# Designing a minibinder against a bacterial DUF3850 protein

The target was a bacterial DUF3850 domain-containing protein.

Target sequence: MSKTTHVLKSWPRFFDAIRLGTRTHELRRNDRDFQVGDLLELREYEFSMSRYTGRTCIAEITSITSTREPCAVSDEALHRDFCILSVRLITSVTGNEAAE

Starting binder sequence: SSELDRIIARAQEVAADPNASQETKKRAFFALMEAADKLNMANPRKSFRETLKEVLSRLPPSVVAEFKKAMLKAFAEPDGMQGEFYHDVKALN

This is the structural model for those sequences.
Amino acid sequence: MSKTTHVLKSWPRFFDAIRLGTRTHELRRNDRDFQVGDLLELREYEFSMSRYTGRTCIAEITSITSTREPCAVSDEALHRDFCILSVRLITSVTGNEAAE
Amino acid sequence: SSELDRIIARAQEVAADPNASQETKKRAFFALMEAADKLNMANPRKSFRETLKEVLSRLPPSVVAEFKKAMLKAFAEPDGMQGEFYHDVKALN
């Protein structure tokens, strides 16, 4: 099966944690067909400035947790429209230093 | 701090402006989120949710309601942001 790359905006503190390896998951709206083995391209984004910083990370989805399938976990802890994507960092890239 | 004061004042200003665009309001409200994030990093004994509530307590309740509505709408966009923030905003009264 072909691998899909999903592009996501990433809040700077969460982005930096992924880049440094201290965060190994993403809690995201389940608004596309995420699959184990797919890639996330996390692009650091400053929301108050509406601007990409130029930094990116590529991470592989290694596991998915959601409330859309029967499970033993209560849905009170996770909104049913959201999922948790467990990831493994593959690369991180410093982008263009010029501001947008 | 004086930066937090300016961010709060700006959020009140744009919320009161009937001509402010949705984008202008969203950016001012995201600046409130960023301010709360910085404060939370400086005092990690509190949760982000507690810190956000403290920041928002300095705003009129009507502005907080507008903040909540605008942020939940922004987080619903297909290229939306971190779900942690959605859950924290959704938990506001």
């Amino acid at each position: 099966m072909s691998k899909t790359t999903h592009v996501l905006k990433s809040w700077p503190r969460f982005f930096d944690a992924i880049r440094l390896g201290t965060r190994t998951h993403e809690l995201r709206r389940n608004d596309r067909d995420f699959q184990v083995g797919d890639l996330l391209e996390l692009r650091e984004y400053e929301f108050s400035m509406s601007r990409y910083t130029g930094r990116t990370c590529i991470a592989e989805i290694t596991s998915i947790t959601s409330t859309r399938e029967p499970c033993a976990v209560s849905d009170e802890a996770l909104h049913r429209d959201f999922c948790i994507l467990s990831v493994r960092l593959i690369t991180s890239v410093t982008g263009n230093e010029a501001a947008e | 701090s004086s930066e937090l004061d300016r961010i709060i004042a700006r959020a009140q200003e744009v919320a009161a402006d009937p001509n402010a665009s949705q984008e202008t309001k969203k950016r001012a409200f995201f600046a409130l989120m960023e301010a709360a994030d910085k404060l939370n990093m400086a005092n990690p004994r509190k949760s982000f949710r507690e810190t956000l509530k403290e920041v928002l307590s300095r705003l009129p309740p009507s502005v907080v309601a507008e903040f909540k509505k605008a942020m939940l709408k922004a987080f619903a966009e297909p290229d939306g942001m971190q779900g942690e923030f959605y859950h924290d905003v959704k938990a506001l009264n």

Every structure and binding outcome described here was computed, and none was measured.

1. Changing binder glutamate 84 to glutamine gave a variant expected to be a stronger binder than the start. This loop residue traded a salt bridge with target Arg23 for a hydrogen bond, while still bonding to target His25 and resting against Phe14 and Leu27. A neutral amide evidently suited the site, although nearby contacts also shifted. The variant became the best design so far.

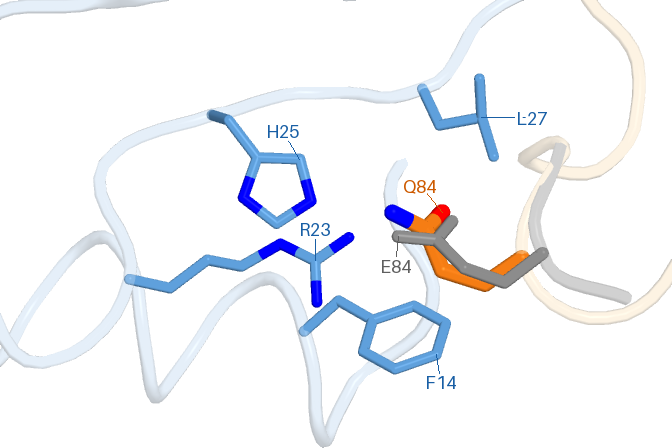
Glutamate 84 (gray) to glutamine (orange), with target Phe14, Arg23, His25 and Leu27 in blue. Here and below, any dashes link polar atoms that lie close in one sampled model; the text goes by what most predictions agree on, which may be fewer bonds.

2. With phenylalanine 30 to tryptophan, the design scored level with the best design so far. In the binder's second helix, the larger ring kept target Phe47 and Ser48 and also reached Trp11. There appeared to be room for it but no benefit, so phenylalanine stayed.

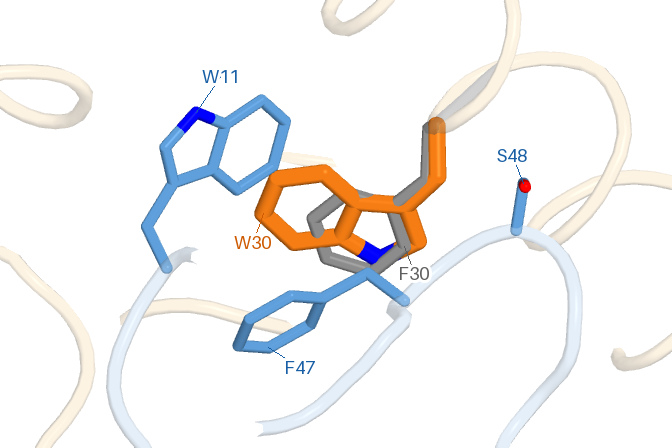
Phenylalanine 30 to tryptophan, beside target Trp11, Phe47 and Ser48.

3. Phenylalanine 30 to valine scored far below the best design so far. Valine touched the same target residues as tryptophan had, so its partners did not explain the drop. It may have suffered from lacking a broad ring and from branching at the beta carbon, which helices accommodate poorly.

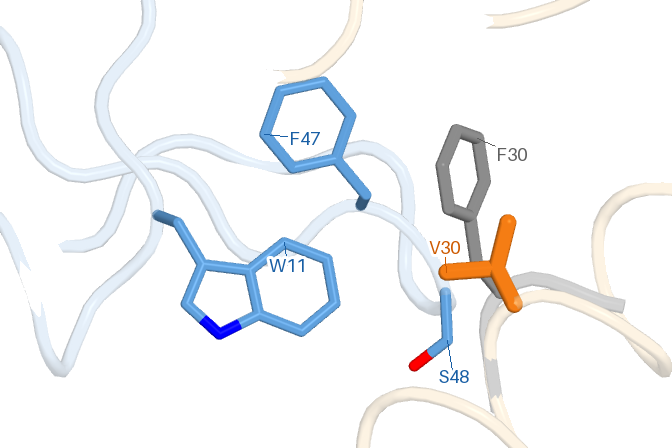
Phenylalanine 30 to valine, with target Trp11, Phe47 and Ser48.

4. The replacement of glutamine 84 to asparagine was expected to make a weaker binder. One methylene shorter, the side chain still met target Phe14 but lost Leu27 and the hydrogen bonds to Arg23 and His25. Reach therefore seemed to matter.

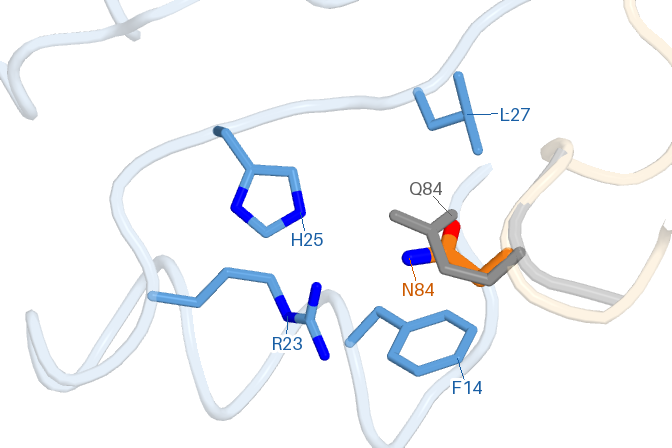
Glutamine 84 to asparagine, near target Phe14, Arg23, His25 and Leu27.

5. Phenylalanine 30 to leucine, together with glutamine 82 to alanine, scored far below the best design so far. Leucine retained target Phe47 and Ser48. In the binder loop, alanine gave up hydrogen bonds to target Glu26 and the Trp11 backbone, and only grazed Phe14 and Arg28. That loss was a plausible cause, but neither replacement was tested alone.

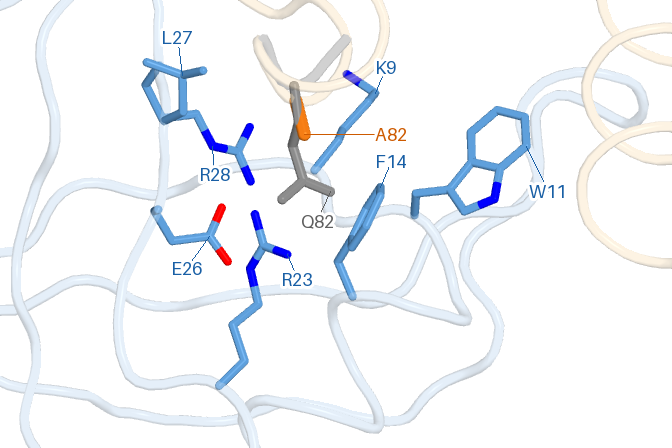
Glutamine 82 to alanine, among target Trp11, Phe14, Glu26 and Arg28.

6. A variant carrying phenylalanine 30 to serine scored below the best design so far. Serine still touched target Phe47 and Ser48, though it offered little nonpolar surface. Its milder penalty than valine's suggested that side-chain shape counted alongside hydrophobicity.

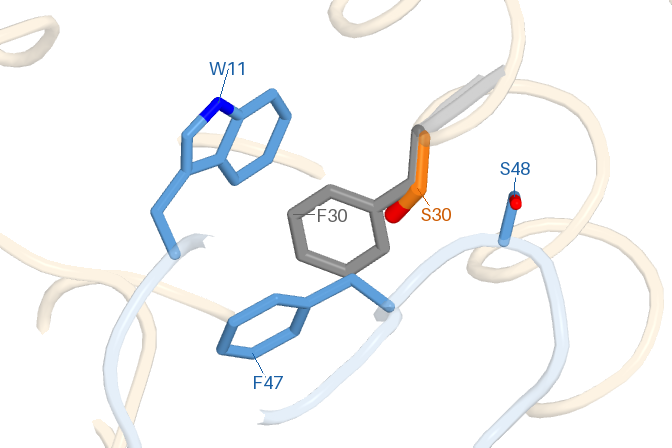
Phenylalanine 30 to serine, facing target Trp11, Phe47 and Ser48.

7. Aspartate 79 to glutamate was expected to give a weaker binder. The longer loop residue preserved the salt bridge to target Lys9, but lost a hydrogen bond to that residue's backbone and the packing against Leu8 and Lys9. Conserving the charge was apparently not enough.

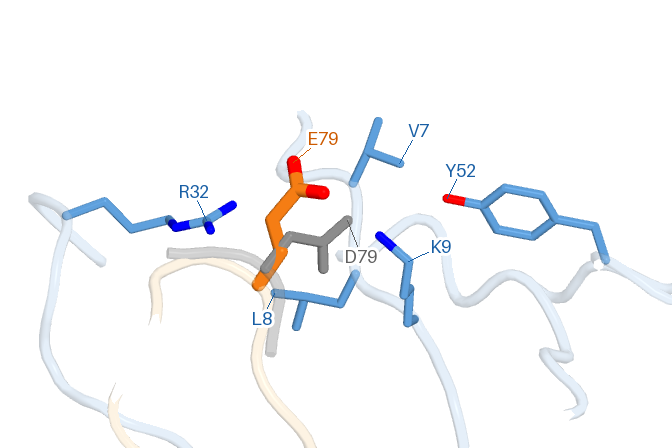
Aspartate 79 to glutamate, near target Leu8, Lys9 and Arg32.

8. Combining phenylalanine 30 to valine with tyrosine 86 to phenylalanine scored far below the best design so far. Without its hydroxyl, binder residue 86 lost a hydrogen bond to target His79 while still lying against His79 and Phe82. Valine alone had already caused a large drop, leaving the hydroxyl's value unclear.

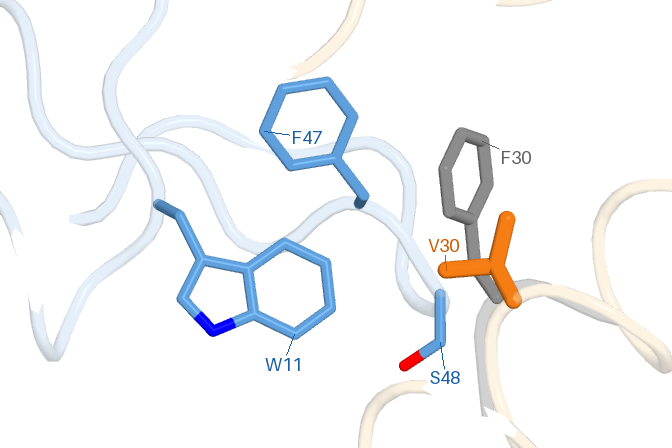
Phenylalanine 30 to valine in the paired variant, with target Trp11, Phe47 and Ser48.

9. Aspartate 79 to valine scored about the same as the best design so far and was not kept. Valine only brushed target Lys9, Asp31 and Arg32, so the Lys9 salt bridge looked dispensable. New contacts from binder Gly80 to target Arg28 and binder Met81 to target Phe47 may have compensated, but why valine fared better than glutamate remained uncertain.

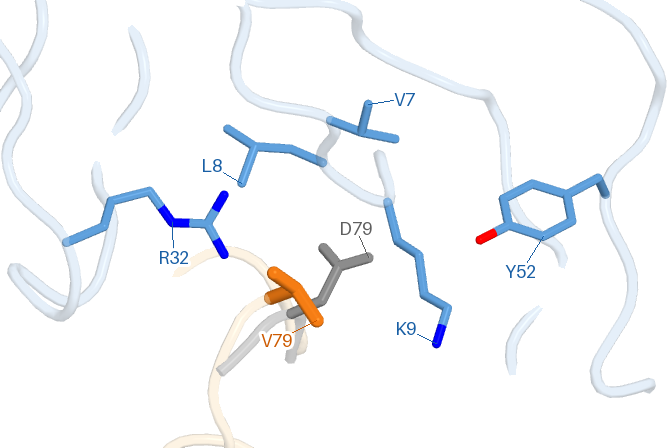
Aspartate 79 to valine, beside target Leu8, Lys9 and Arg32.

10. With phenylalanine 30 to isoleucine, the design was expected to be a much weaker binder. Like valine, isoleucine met target Trp11, Phe47 and Ser48. The shared outcome supported the inference that beta-branched side chains substituted poorly for a ring on this helix.

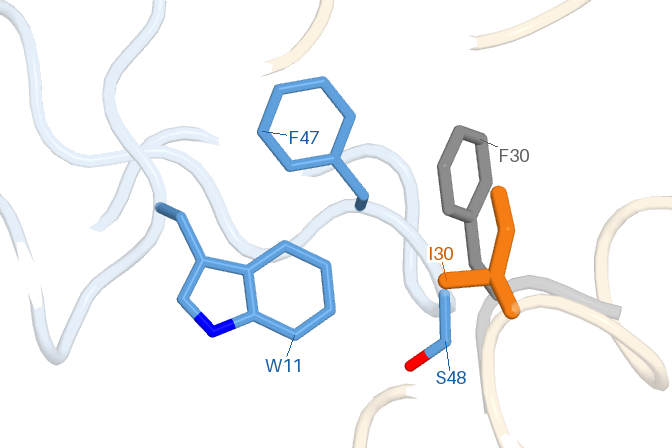
Phenylalanine 30 to isoleucine, against target Trp11, Phe47 and Ser48.

11. Phenylalanine 75 to tryptophan left predicted binding essentially unchanged, and phenylalanine stayed. This residue in the binder's fourth helix hydrogen-bonded to target Arg29 through its backbone, which either side chain allowed.

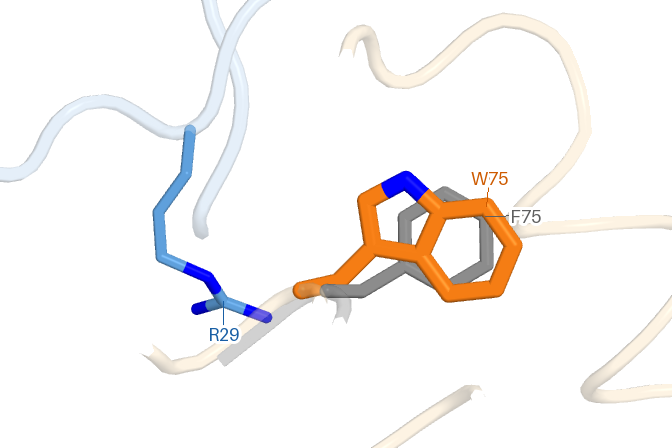
Phenylalanine 75 to tryptophan, with target Arg29.

12. Tyrosine 86 to glutamine scored below the best design so far. From the binder's fifth helix, glutamine still reached target Phe82 but neither touched nor hydrogen-bonded to His79. A flexible amide probably spanned these two rings less well than tyrosine.

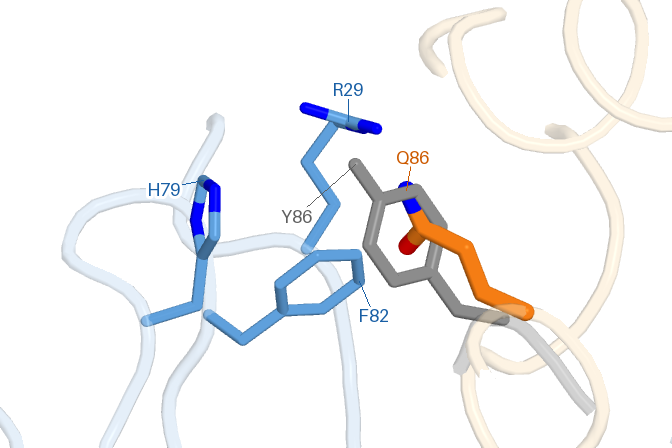
Tyrosine 86 to glutamine, near target Arg29, His79 and Phe82.

13. Proline 78 to tryptophan was expected to make a stronger binder. Proline had only skimmed target Asp31, whereas tryptophan lay against target Lys9 and Phe47, hydrogen-bonded to the Lys9 backbone, and used its own backbone to bond with Arg29. These gains in the loop apparently outweighed binder Asp79 losing contacts with target Leu8 and Lys9 and approaching the similarly charged Asp31. This became the best design so far.

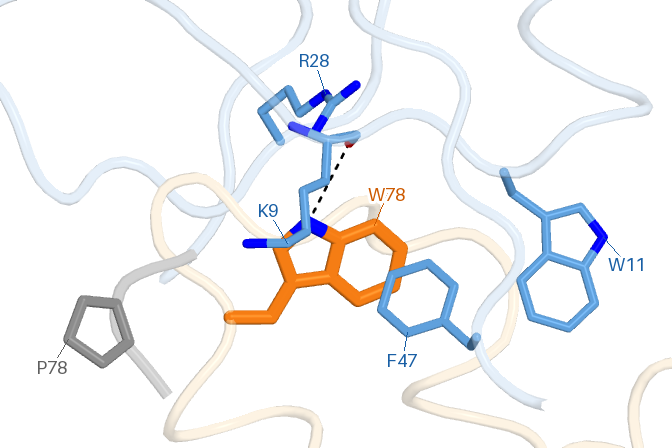
Proline 78 to tryptophan, with the old binder overlaid on the new pose beside target Lys9, Trp11, Arg28 and Phe47.

14. Glycine 80 to tyrosine scored far below the best design so far. The backbone bond to target Arg28 survived, but the one to Asp31 disappeared, as did hydrogen bonds from binder Trp78 and Met81. The loop probably needed glycine's small size or flexibility to sit close to the target.

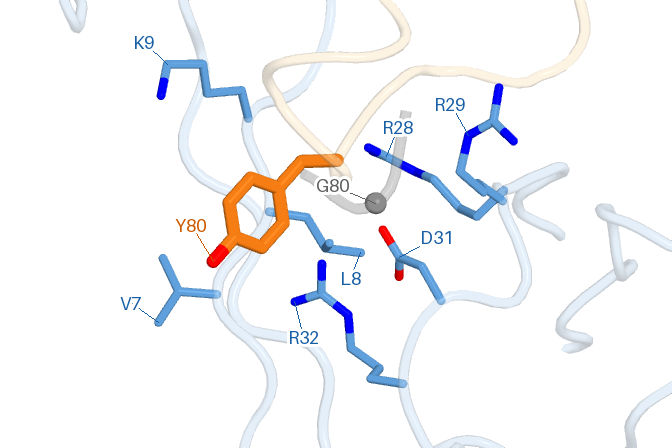
Glycine 80 to tyrosine, among target Lys9, Arg28, Arg29 and Asp31.

15. Changing tryptophan 78 to glutamate was expected to yield a much weaker binder. Glutamate formed a salt bridge with target Lys9, but surrendered the packing against Lys9 and Phe47 and the hydrogen bonds to Lys9 and Arg29. Complementary charge seemed a poor exchange for the ring's fit.

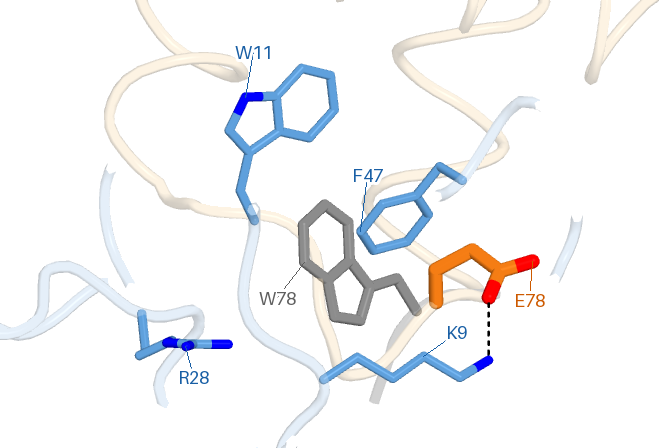
Tryptophan 78 to glutamate, with target Lys9, Trp11, Arg28 and Phe47.

16. Arginine 27 to glutamine, together with glutamine 84 to glutamate, scored above the best design so far. Binder Gln27, in the second helix, kept target Ser48 and added a hydrogen bond to Ser50. Binder Gln84 had by then lost its hydrogen bonds, and glutamate restored the salt bridge to target Arg23. Either replacement could have helped, and both were carried forward.

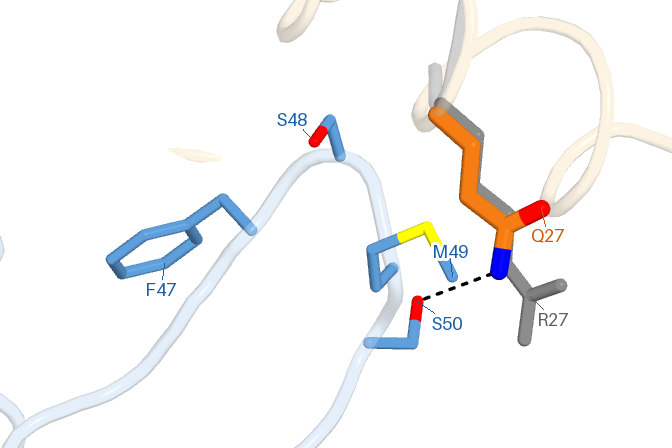
Arginine 27 to glutamine, beside target Phe47, Ser48, Met49 and Ser50.

17. Glutamine 82 to asparagine scored far below the best design so far. Asparagine kept the hydrogen bonds to target Trp11 and Glu26 but lost contact with Arg28, while binder Trp78 lost both its hydrogen bonds. The shorter side chain may have pulled the loop out of position to reach its partners.

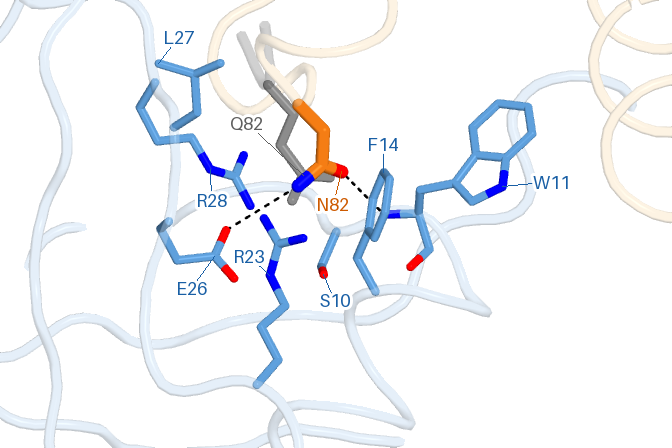
Glutamine 82 to asparagine, among target Trp11, Phe14, Glu26 and Arg28.

18. Phenylalanine 75 to methionine scored on a par with the best design so far and was not adopted. The backbone bond to target Arg29 persisted, again suggesting that the side chain mattered little to the interface.

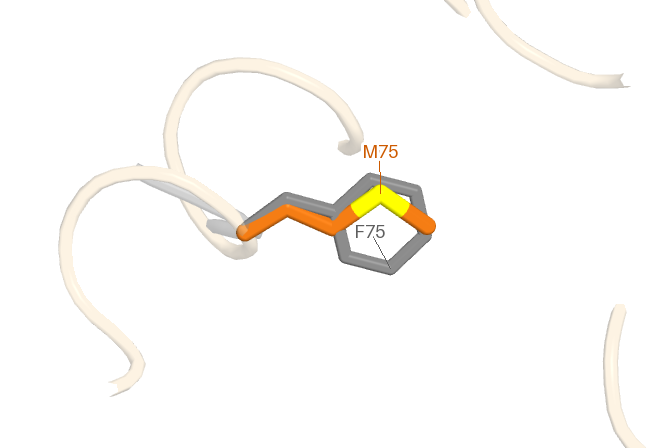
Phenylalanine 75 to methionine, with no target residue near enough to draw.

The best design overall was variant 16, expected to be a much stronger binder than the start. It carried arginine 27 to glutamine and proline 78 to tryptophan, with position 84 back at glutamate.

Final binder sequence: SSELDRIIARAQEVAADPNASQETKKQAFFALMEAADKLNMANPRKSFRETLKEVLSRLPPSVVAEFKKAMLKAFAEWDGMQGEFYHDVKALN

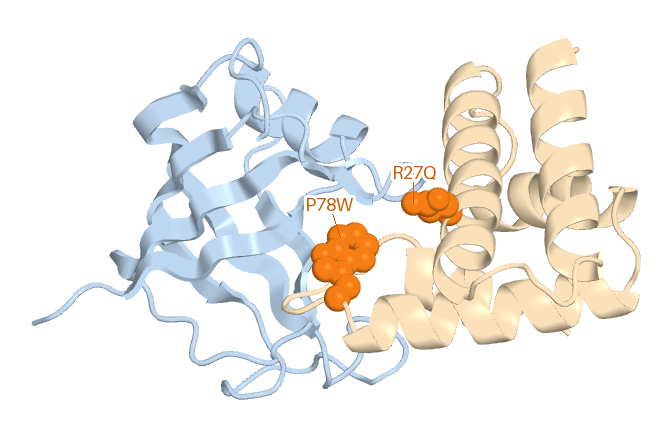
The final complex, with the target pale blue, the binder pale orange and side chains that differ from the start as orange spheres.

The predictions favored a binder loop fitted closely along target residues 26 to 31. It did best with tryptophan at 78 against target Lys9 and Phe47, glycine at 80, and glutamine at 82 reaching target Trp11 and Glu26. Binder position 84 suited a long polar side chain near target Arg23, with glutamine and glutamate each appearing in an improved design.

On the binder's helices, the predictions favored an aromatic ring at 30 against target Phe47 and tyrosine at 86 beside target Phe82, while glutamine at 27 was supported only as part of a pair. Binder Glu34 and Asp37 contacted target Trp11 but were never varied, and position 75 tolerated other large nonpolar residues. The choices to avoid were small or beta-branched residues at 30, glutamate at 78 or 79, bulk at 80, and shortened side chains at 82 or 84.